How does a binder grip a surface that is both greasy and acidic? The target is an acyl carrier protein from a Cloacimonadota bacterium, and its largely helical site sets exposed aliphatic side chains among carboxylates. A partner has to cover the former without stranding the latter away from water.

Target sequence: MSVFERVKKIITDVMAVKETEVSAETSLANDLGADSLDYIALLQELEAEFNIQIPDADAQKLKTVEDTVKYIERKVNNKG

Starting nanobody: EVQLVESGGGLVQPGGSLRLSCAASGGTLSRSLIGWFRQAPGKEREFVAAINTTIGLTAYADSVKGRFTISADNSKNTAYLQMNSLKPEDTAVYYCAKYRRGSNWDWGQGTLVTVSS

Here is the predicted structure of the unmutated complex.
Amino acid sequence: MSVFERVKKIITDVMAVKETEVSAETSLANDLGADSLDYIALLQELEAEFNIQIPDADAQKLKTVEDTVKYIERKVNNKG
Amino acid sequence: EVQLVESGGGLVQPGGSLRLSCAASGGTLSRSLIGWFRQAPGKEREFVAAINTTIGLTAYADSVKGRFTISADNSKNTAYLQMNSLKPEDTAVYYCAKYRRGSNWDWGQGTLVTVSS
């Protein structure tokens, strides 16, 4: 599965939304209504799934699903 | 299997402070998402605070921001909730929890906090 598909699955599980509601441009806060608990849980699952760490400074920049996927792709590729 | 035991609850006057502890055994709190939740009589359990123990990222319910502080000491395998400026509406059973997946948590048994004159 692609990084996008893996991220989408985690979002649907954490936020209890349908996969059809999640696209690259989907805003976590504005479109899906993520609260602070949803957000910190999402970050924890992403860290565990991809075996990465997402520092707070980086996490604050991840507004859309696409932002998140591109970030993860860079982190996974840089791990070599 | 991780087991979580909360302590530090009790009776306190409004404006007072308490520090809750959550000791883990049979597993680790390091590299984890740890949360505190509370349930007042007749109400649903609600989120209070969470901490990612790897990077220190925290989240708080709006009702406790500025008054409560979550922390963790990985060397003691223990998480804490410092509660300041307590109000009667903070009266509840407080639960420590360790996040699993898909918004599921492993729960402790709870510790009662009563804020009353």

Both chains are numbered sequentially, with no antibody numbering scheme. All structures and binding effects here are computed, and however plausible, none has been measured.

Initially, the binder's framework F37 and F47, with CDR3 W105, cover target L37. CDR1 and CDR2 meet target I40 and Q44, while CDR3 reaches target E45. Each mutant is made from, and compared with, the best design so far: the incumbent.

## Mutant 1

L33I/Y99K is predicted to bind far more weakly. In the incumbent, CDR1 L33 rests against target I40, A41 and Q44, while CDR3 Y99 lies on A41 and E45 and hydrogen-bonds to the latter. The mutant has no reliable pose, and neither replacement can be blamed alone.

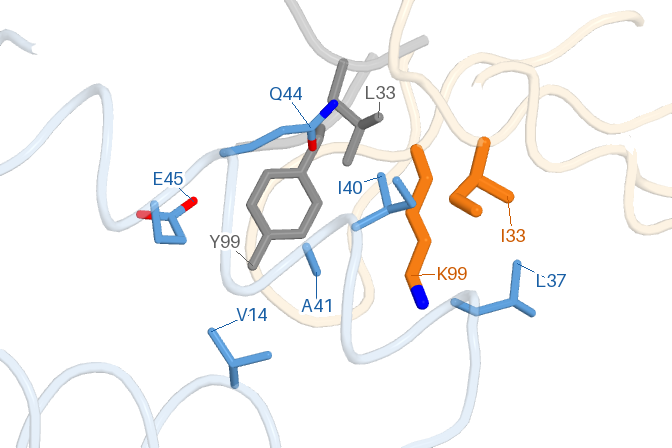
Y99K and L33I near target I40, A41, Q44 and E45, with old side chains gray, new ones orange and target residues blue. These views use one predicted model apiece and draw its polar contacts as dashes; the text goes by what most predictions agree on, which may be fewer bonds.

## Mutant 2

L33G/Y99A underperforms badly in silico, with no convincing placement. Truncating both side chains probably strips away much of the cover over target A41 and its neighbours.

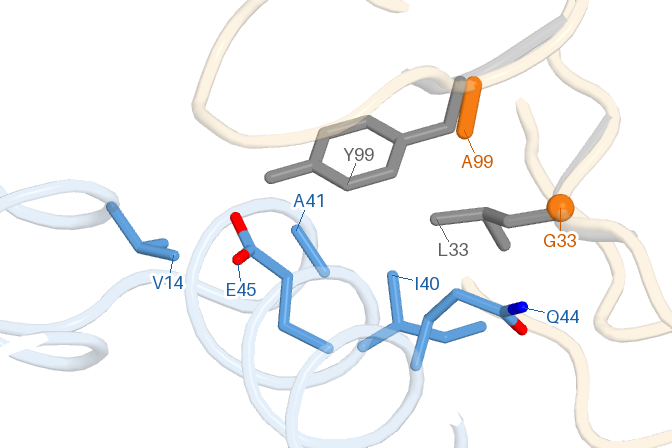
Y99A and L33G overlaid on the earlier pose, near target I40, A41, Q44 and E45.

## Mutant 3

L33R is much less likely to bind, by the model. This replacement alone abolishes reliable docking, plausibly because a long, charged side chain suits the nonpolar patch at target I40 and A41 poorly.

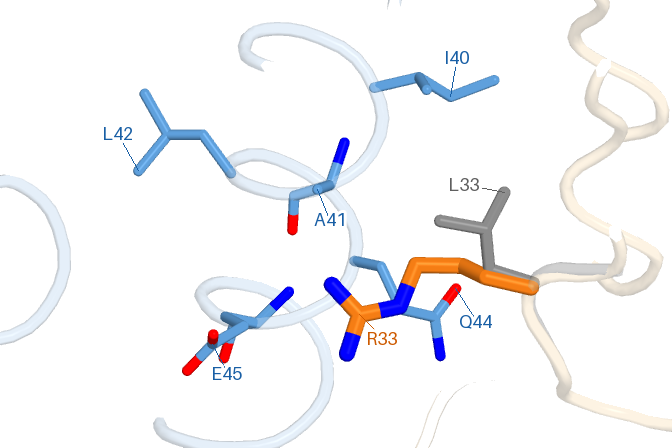
L33R overlaid on the earlier pose, beside target I40, A41 and Q44.

## Mutant 4

For A50D/Y99P, the predicted effect is strongly negative, and the pose is uncertain. Aspartate brings charge to a CDR2 position touching target I40, while proline removes the ring and hydroxyl that meet E45. Either could be responsible.

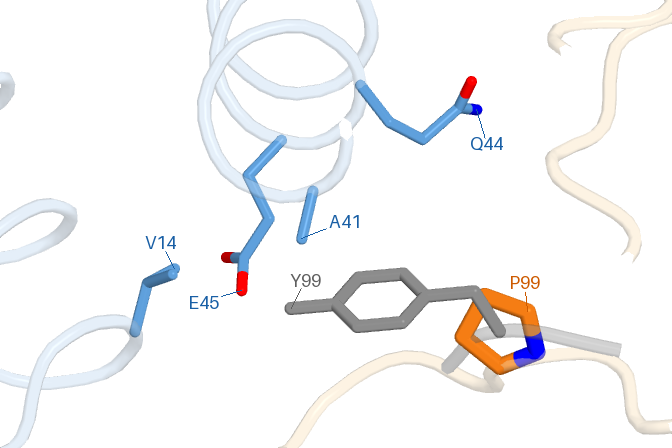
Y99P overlaid on the earlier pose, near target A41, Q44 and E45.

## Mutant 5

T58M leaves predicted binding essentially unchanged, and the incumbent stays. Both threonine and methionine only graze target I40, suggesting that this CDR2 side chain contributes little.

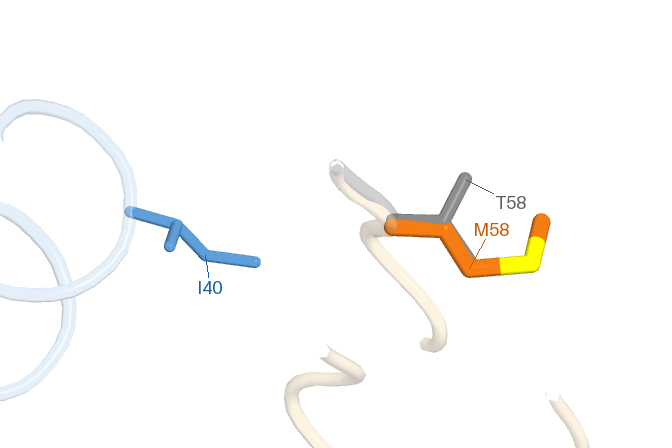
T58M beside target I40.

## Mutant 6

A50F/G102Y is predicted to bind much more weakly, without a dependable pose. Phenylalanine may crowd target I40, and tyrosine may distort CDR3 where the G102 backbone hydrogen-bonds to target E45. The two effects cannot be separated.

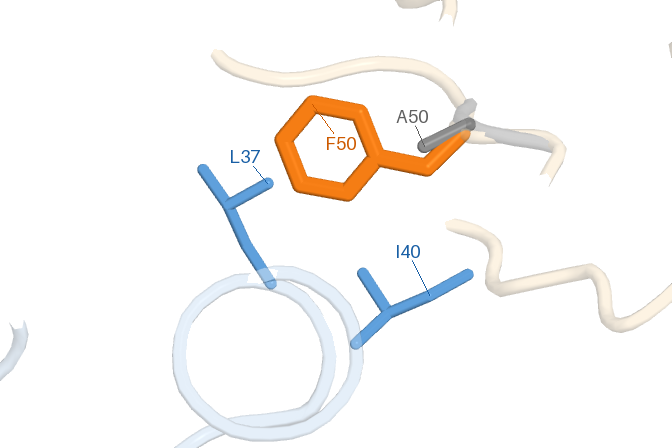
A50F overlaid on the earlier pose, near target L37 and I40.

## Mutant 7

N52L/S103R outperforms the incumbent in silico and replaces it. In CDR2, L52 trades hydrogen bonds to target Q44 and E47 for packing against I40, L43 and Q44, while binder T54 picks up E47. In CDR3, R103 keeps serine's hydrogen bond to the target V14 backbone, adding contact with A16 and a salt bridge to D38.

Binder F37 loses target L37, and binder A50 and A59 lose I40. Nonpolar burial and charge pairing could each outweigh those losses.

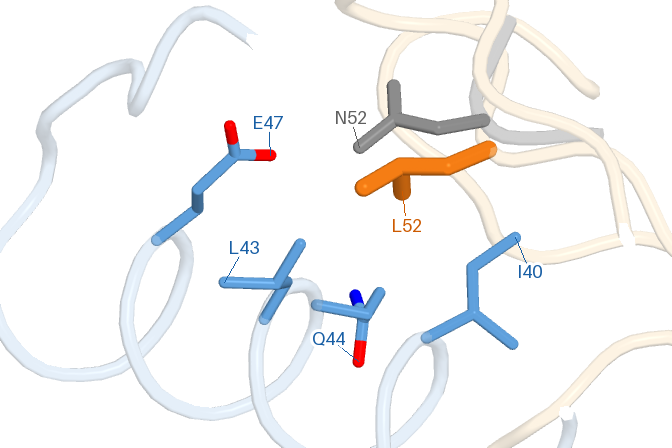
N52L among target I40, L43, Q44 and E47.

## Mutant 8

L33Q/G102L is far less likely to bind, by the model, and finds no trustworthy pose. A polar amide now faces target I40 and A41, and leucine may restrict the backbone that meets E45. Either change might suffice.

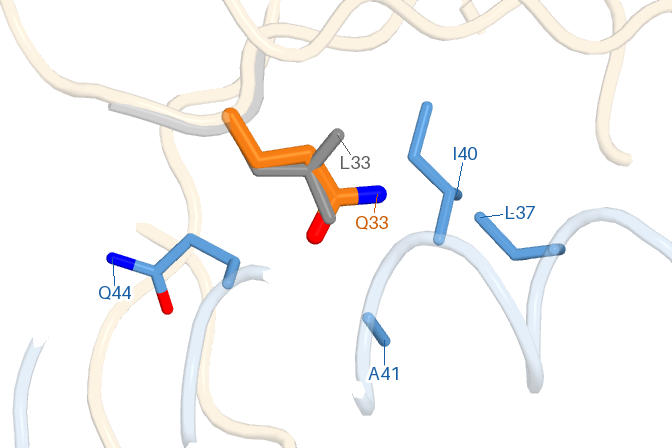
L33Q overlaid on the earlier pose, near target L37, I40, A41 and Q44.

## Mutant 9

R103Y has a large negative predicted effect. Tyrosine lies against target V14 and A41 and hydrogen-bonds to D38, but gives up the salt bridge, the V14 backbone bond and the A16 contact. Binder R101 gains salt bridges to target E45 and E49 without rescuing it, suggesting that arginine's particular contacts at 103 matter.

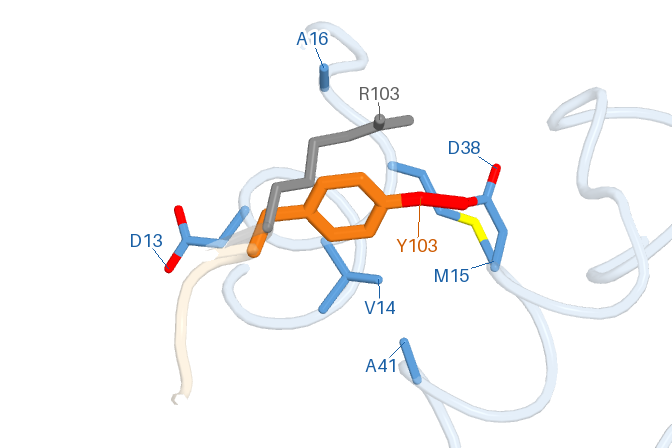
R103Y near target V14, A16, D38 and A41.

## Mutant 10

Y99I underperforms severely in silico. Isoleucine touches target Q44 but abandons A41 and E45, hydrogen bond included, and CDR2 loses contact with target L43 and I54. A short, branched side chain apparently cannot do tyrosine's job.

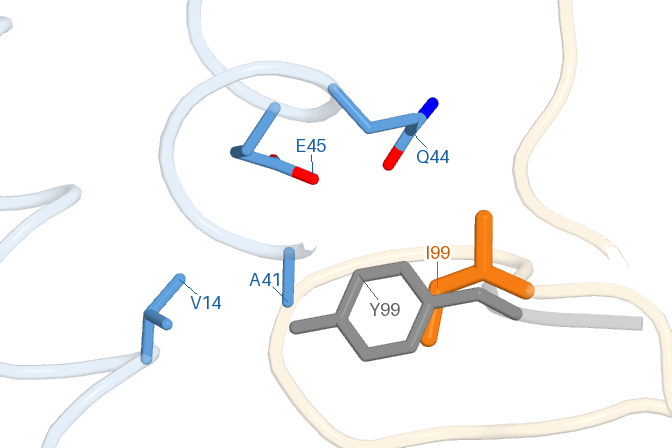
Y99I near target A41, Q44 and E45.

## Mutant 11

I55T/A59V is predicted to bind more tightly and becomes the incumbent. In CDR2, T55 only brushes target I54 and P55, where isoleucine packed. Binder V59 keeps target S36 and adds I40, and F37 regains target L37, although L52 leaves L43. Better cover of the hydrophobic patch is a plausible explanation, but neither replacement is tested alone.

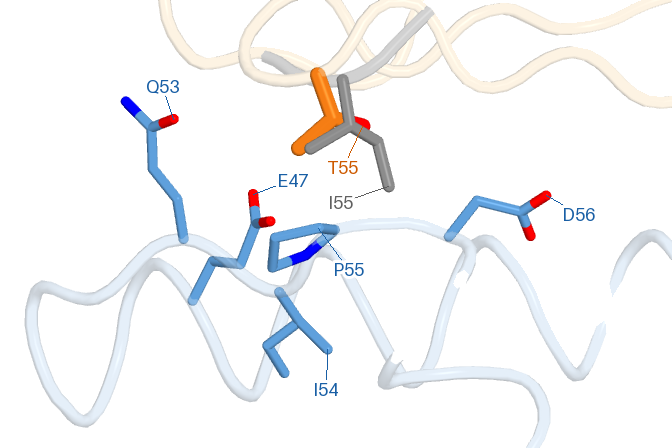
I55T near target E47, Q53, I54 and P55.

## Mutant 12

T54S/Y99I is much less likely to bind, by the model. CDR2 S54 preserves threonine's hydrogen bond to target E47 and its contact with Q53. I99 again loses A41 and E45, and binder R31 releases target N51. Given its earlier result alone, Y99I is the likelier cause.

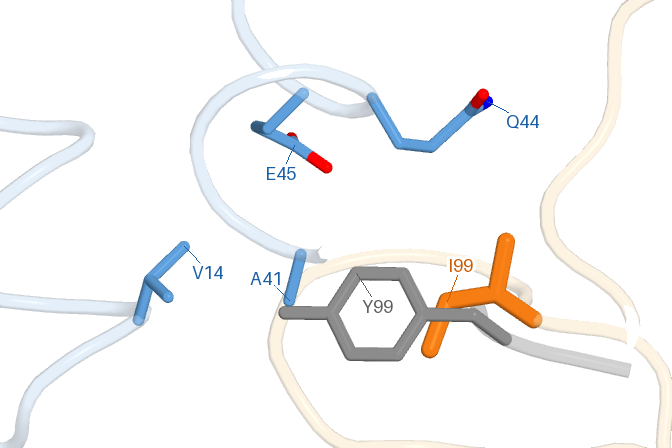
Y99I beside target V14, A41, Q44 and E45.

## Mutant 13

With A50L/Y99Q, the predicted effect is sharply negative, and no reliable complex emerges. Binder A50 now only skims target L37 and I40, but that need not mean leucine fits. Glutamine also removes the ring over target A41, so the cause is ambiguous.

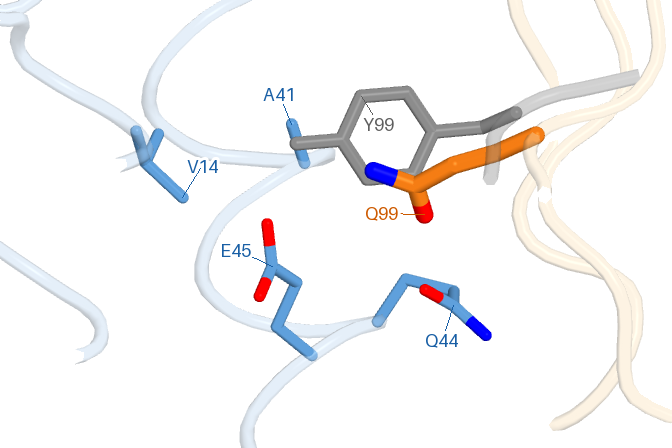
Y99Q overlaid on the earlier pose, near target A41, Q44 and E45.

## Mutant 14

Y99M is predicted to bind far more weakly. Methionine contacts target A41, Q44 and E45, yet loses the hydrogen bond to E45, and new salt bridges from binder R101 do not compensate. Together with Y99I, this suggests a need for the hydroxyl, the rigid ring, or both.

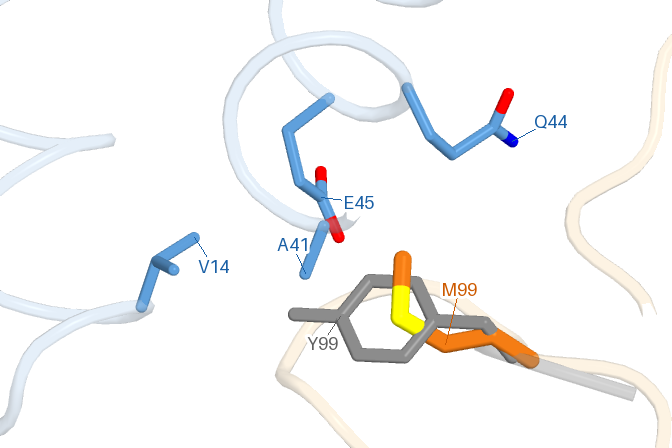
Y99M near target A41, Q44 and E45.

## Mutant 15

L57I outperforms the incumbent in silico and is carried forward. This CDR2 residue stays against target D56 but no longer packs against I40, so the contacts do not explain the gain.

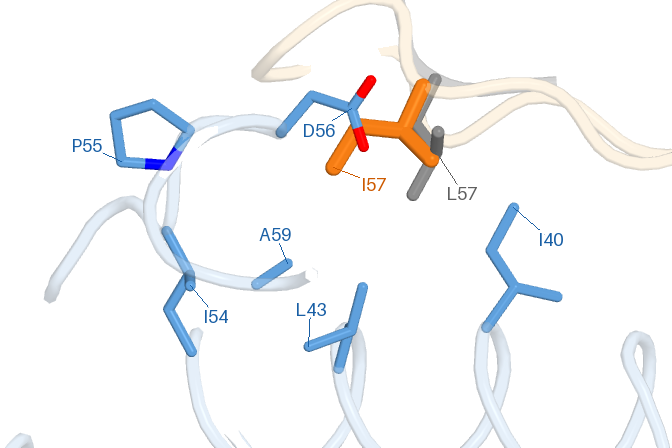
L57I near target I40, L43, P55 and D56.

## Mutant 16

R100L makes no appreciable difference in silico and is not retained. Either side chain makes only glancing contact with target Q44, so the charge at this CDR3 position seems dispensable.

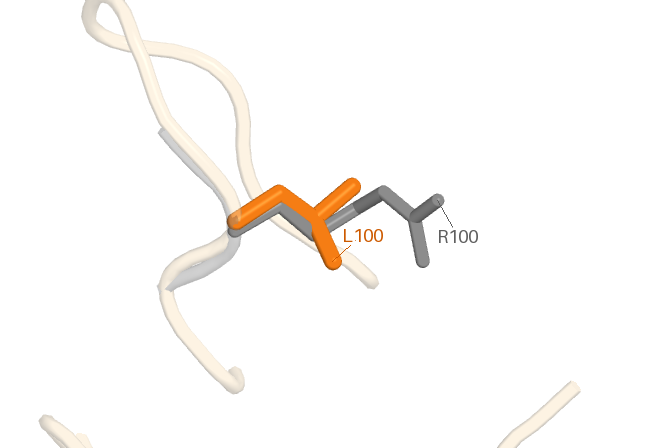
R100L, with no target residue close enough to draw.

## Mutant 17

I57F/V59E is far less likely to bind, by the model. Phenylalanine extends beyond target D56 to Y39, I40, L43 and A59, while glutamate keeps valine's contacts with S36 and I40. A carboxylate against I40 on an acidic target may be costly, though the ring could also be at fault.

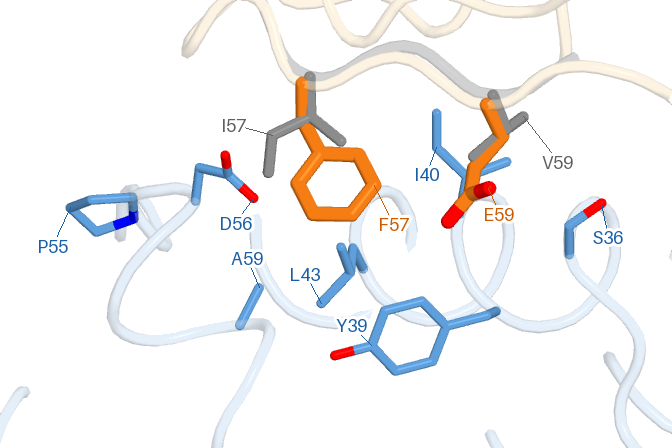
I57F and V59E near target S36, Y39, I40, L43, D56 and A59.

## Mutant 18

V59K underperforms heavily in silico. Lysine leaves target S36 and I40 and only grazes L43, Q44, E47, I54 and D56, while binder R103 stops packing against target V14. The pose appears to shift, suggesting that even a positive charge cannot replace valine's compact nonpolar contact.

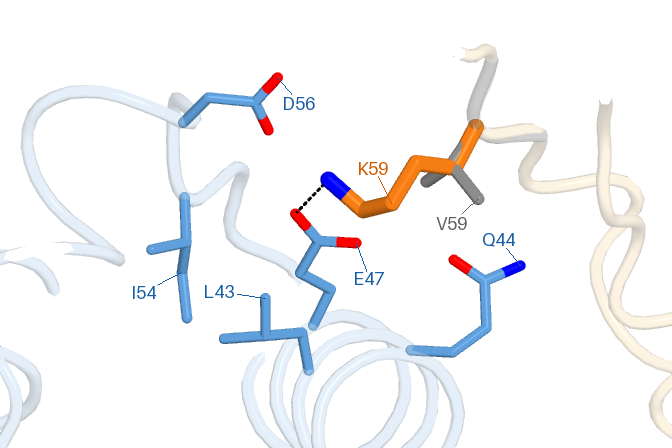
V59K near target L43, Q44, E47, I54 and D56, with the old binder overlaid on the new pose.

## What the target wants

The best design is mutant 15, carrying N52L/I55T/L57I/A59V/S103R. It is predicted to bind far more tightly than the start, with a confidently modelled interface.

Final sequence: EVQLVESGGGLVQPGGSLRLSCAASGGTLSRSLIGWFRQAPGKEREFVAAILTTTGITVYADSVKGRFTISADNSKNTAYLQMNSLKPEDTAVYYCAKYRRGRNWDWGQGTLVTVSS

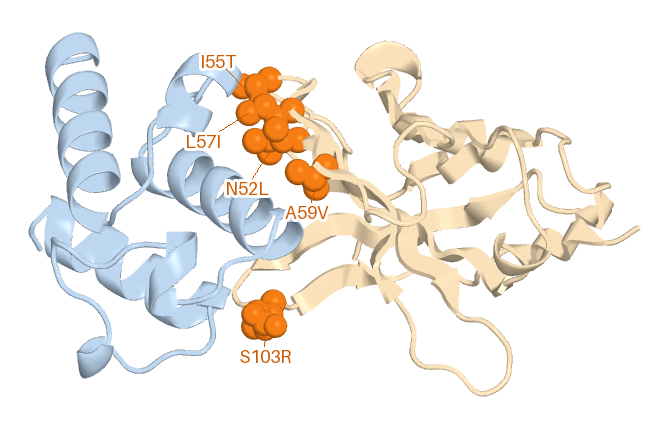
The final complex, with the target pale blue, the binder pale orange and side chains that differ from the start as orange spheres.

The predictions favor a nonpolar centre: binder L33, L52 and V59 around target I40, with F37, F47 and W105 over target L37. They also favor isoleucine over leucine at binder 57, for unclear reasons.

Around that centre, they favor well-placed polar partners: tyrosine at binder 99 for target A41 and E45, arginine at 103 for target D38 and the V14 backbone, and a hydroxyl at 54 for target E47. Binder 58 and 100 tolerate the replacements tried.

The changes to avoid, by the model, are charge at binder 33 or 59 and loss of Y99 or R103. Binder A50 and G102 are safest left small, although both are changed only alongside other replacements. Extra contacts, even salt bridges to this acidic surface, do not by themselves improve predicted binding.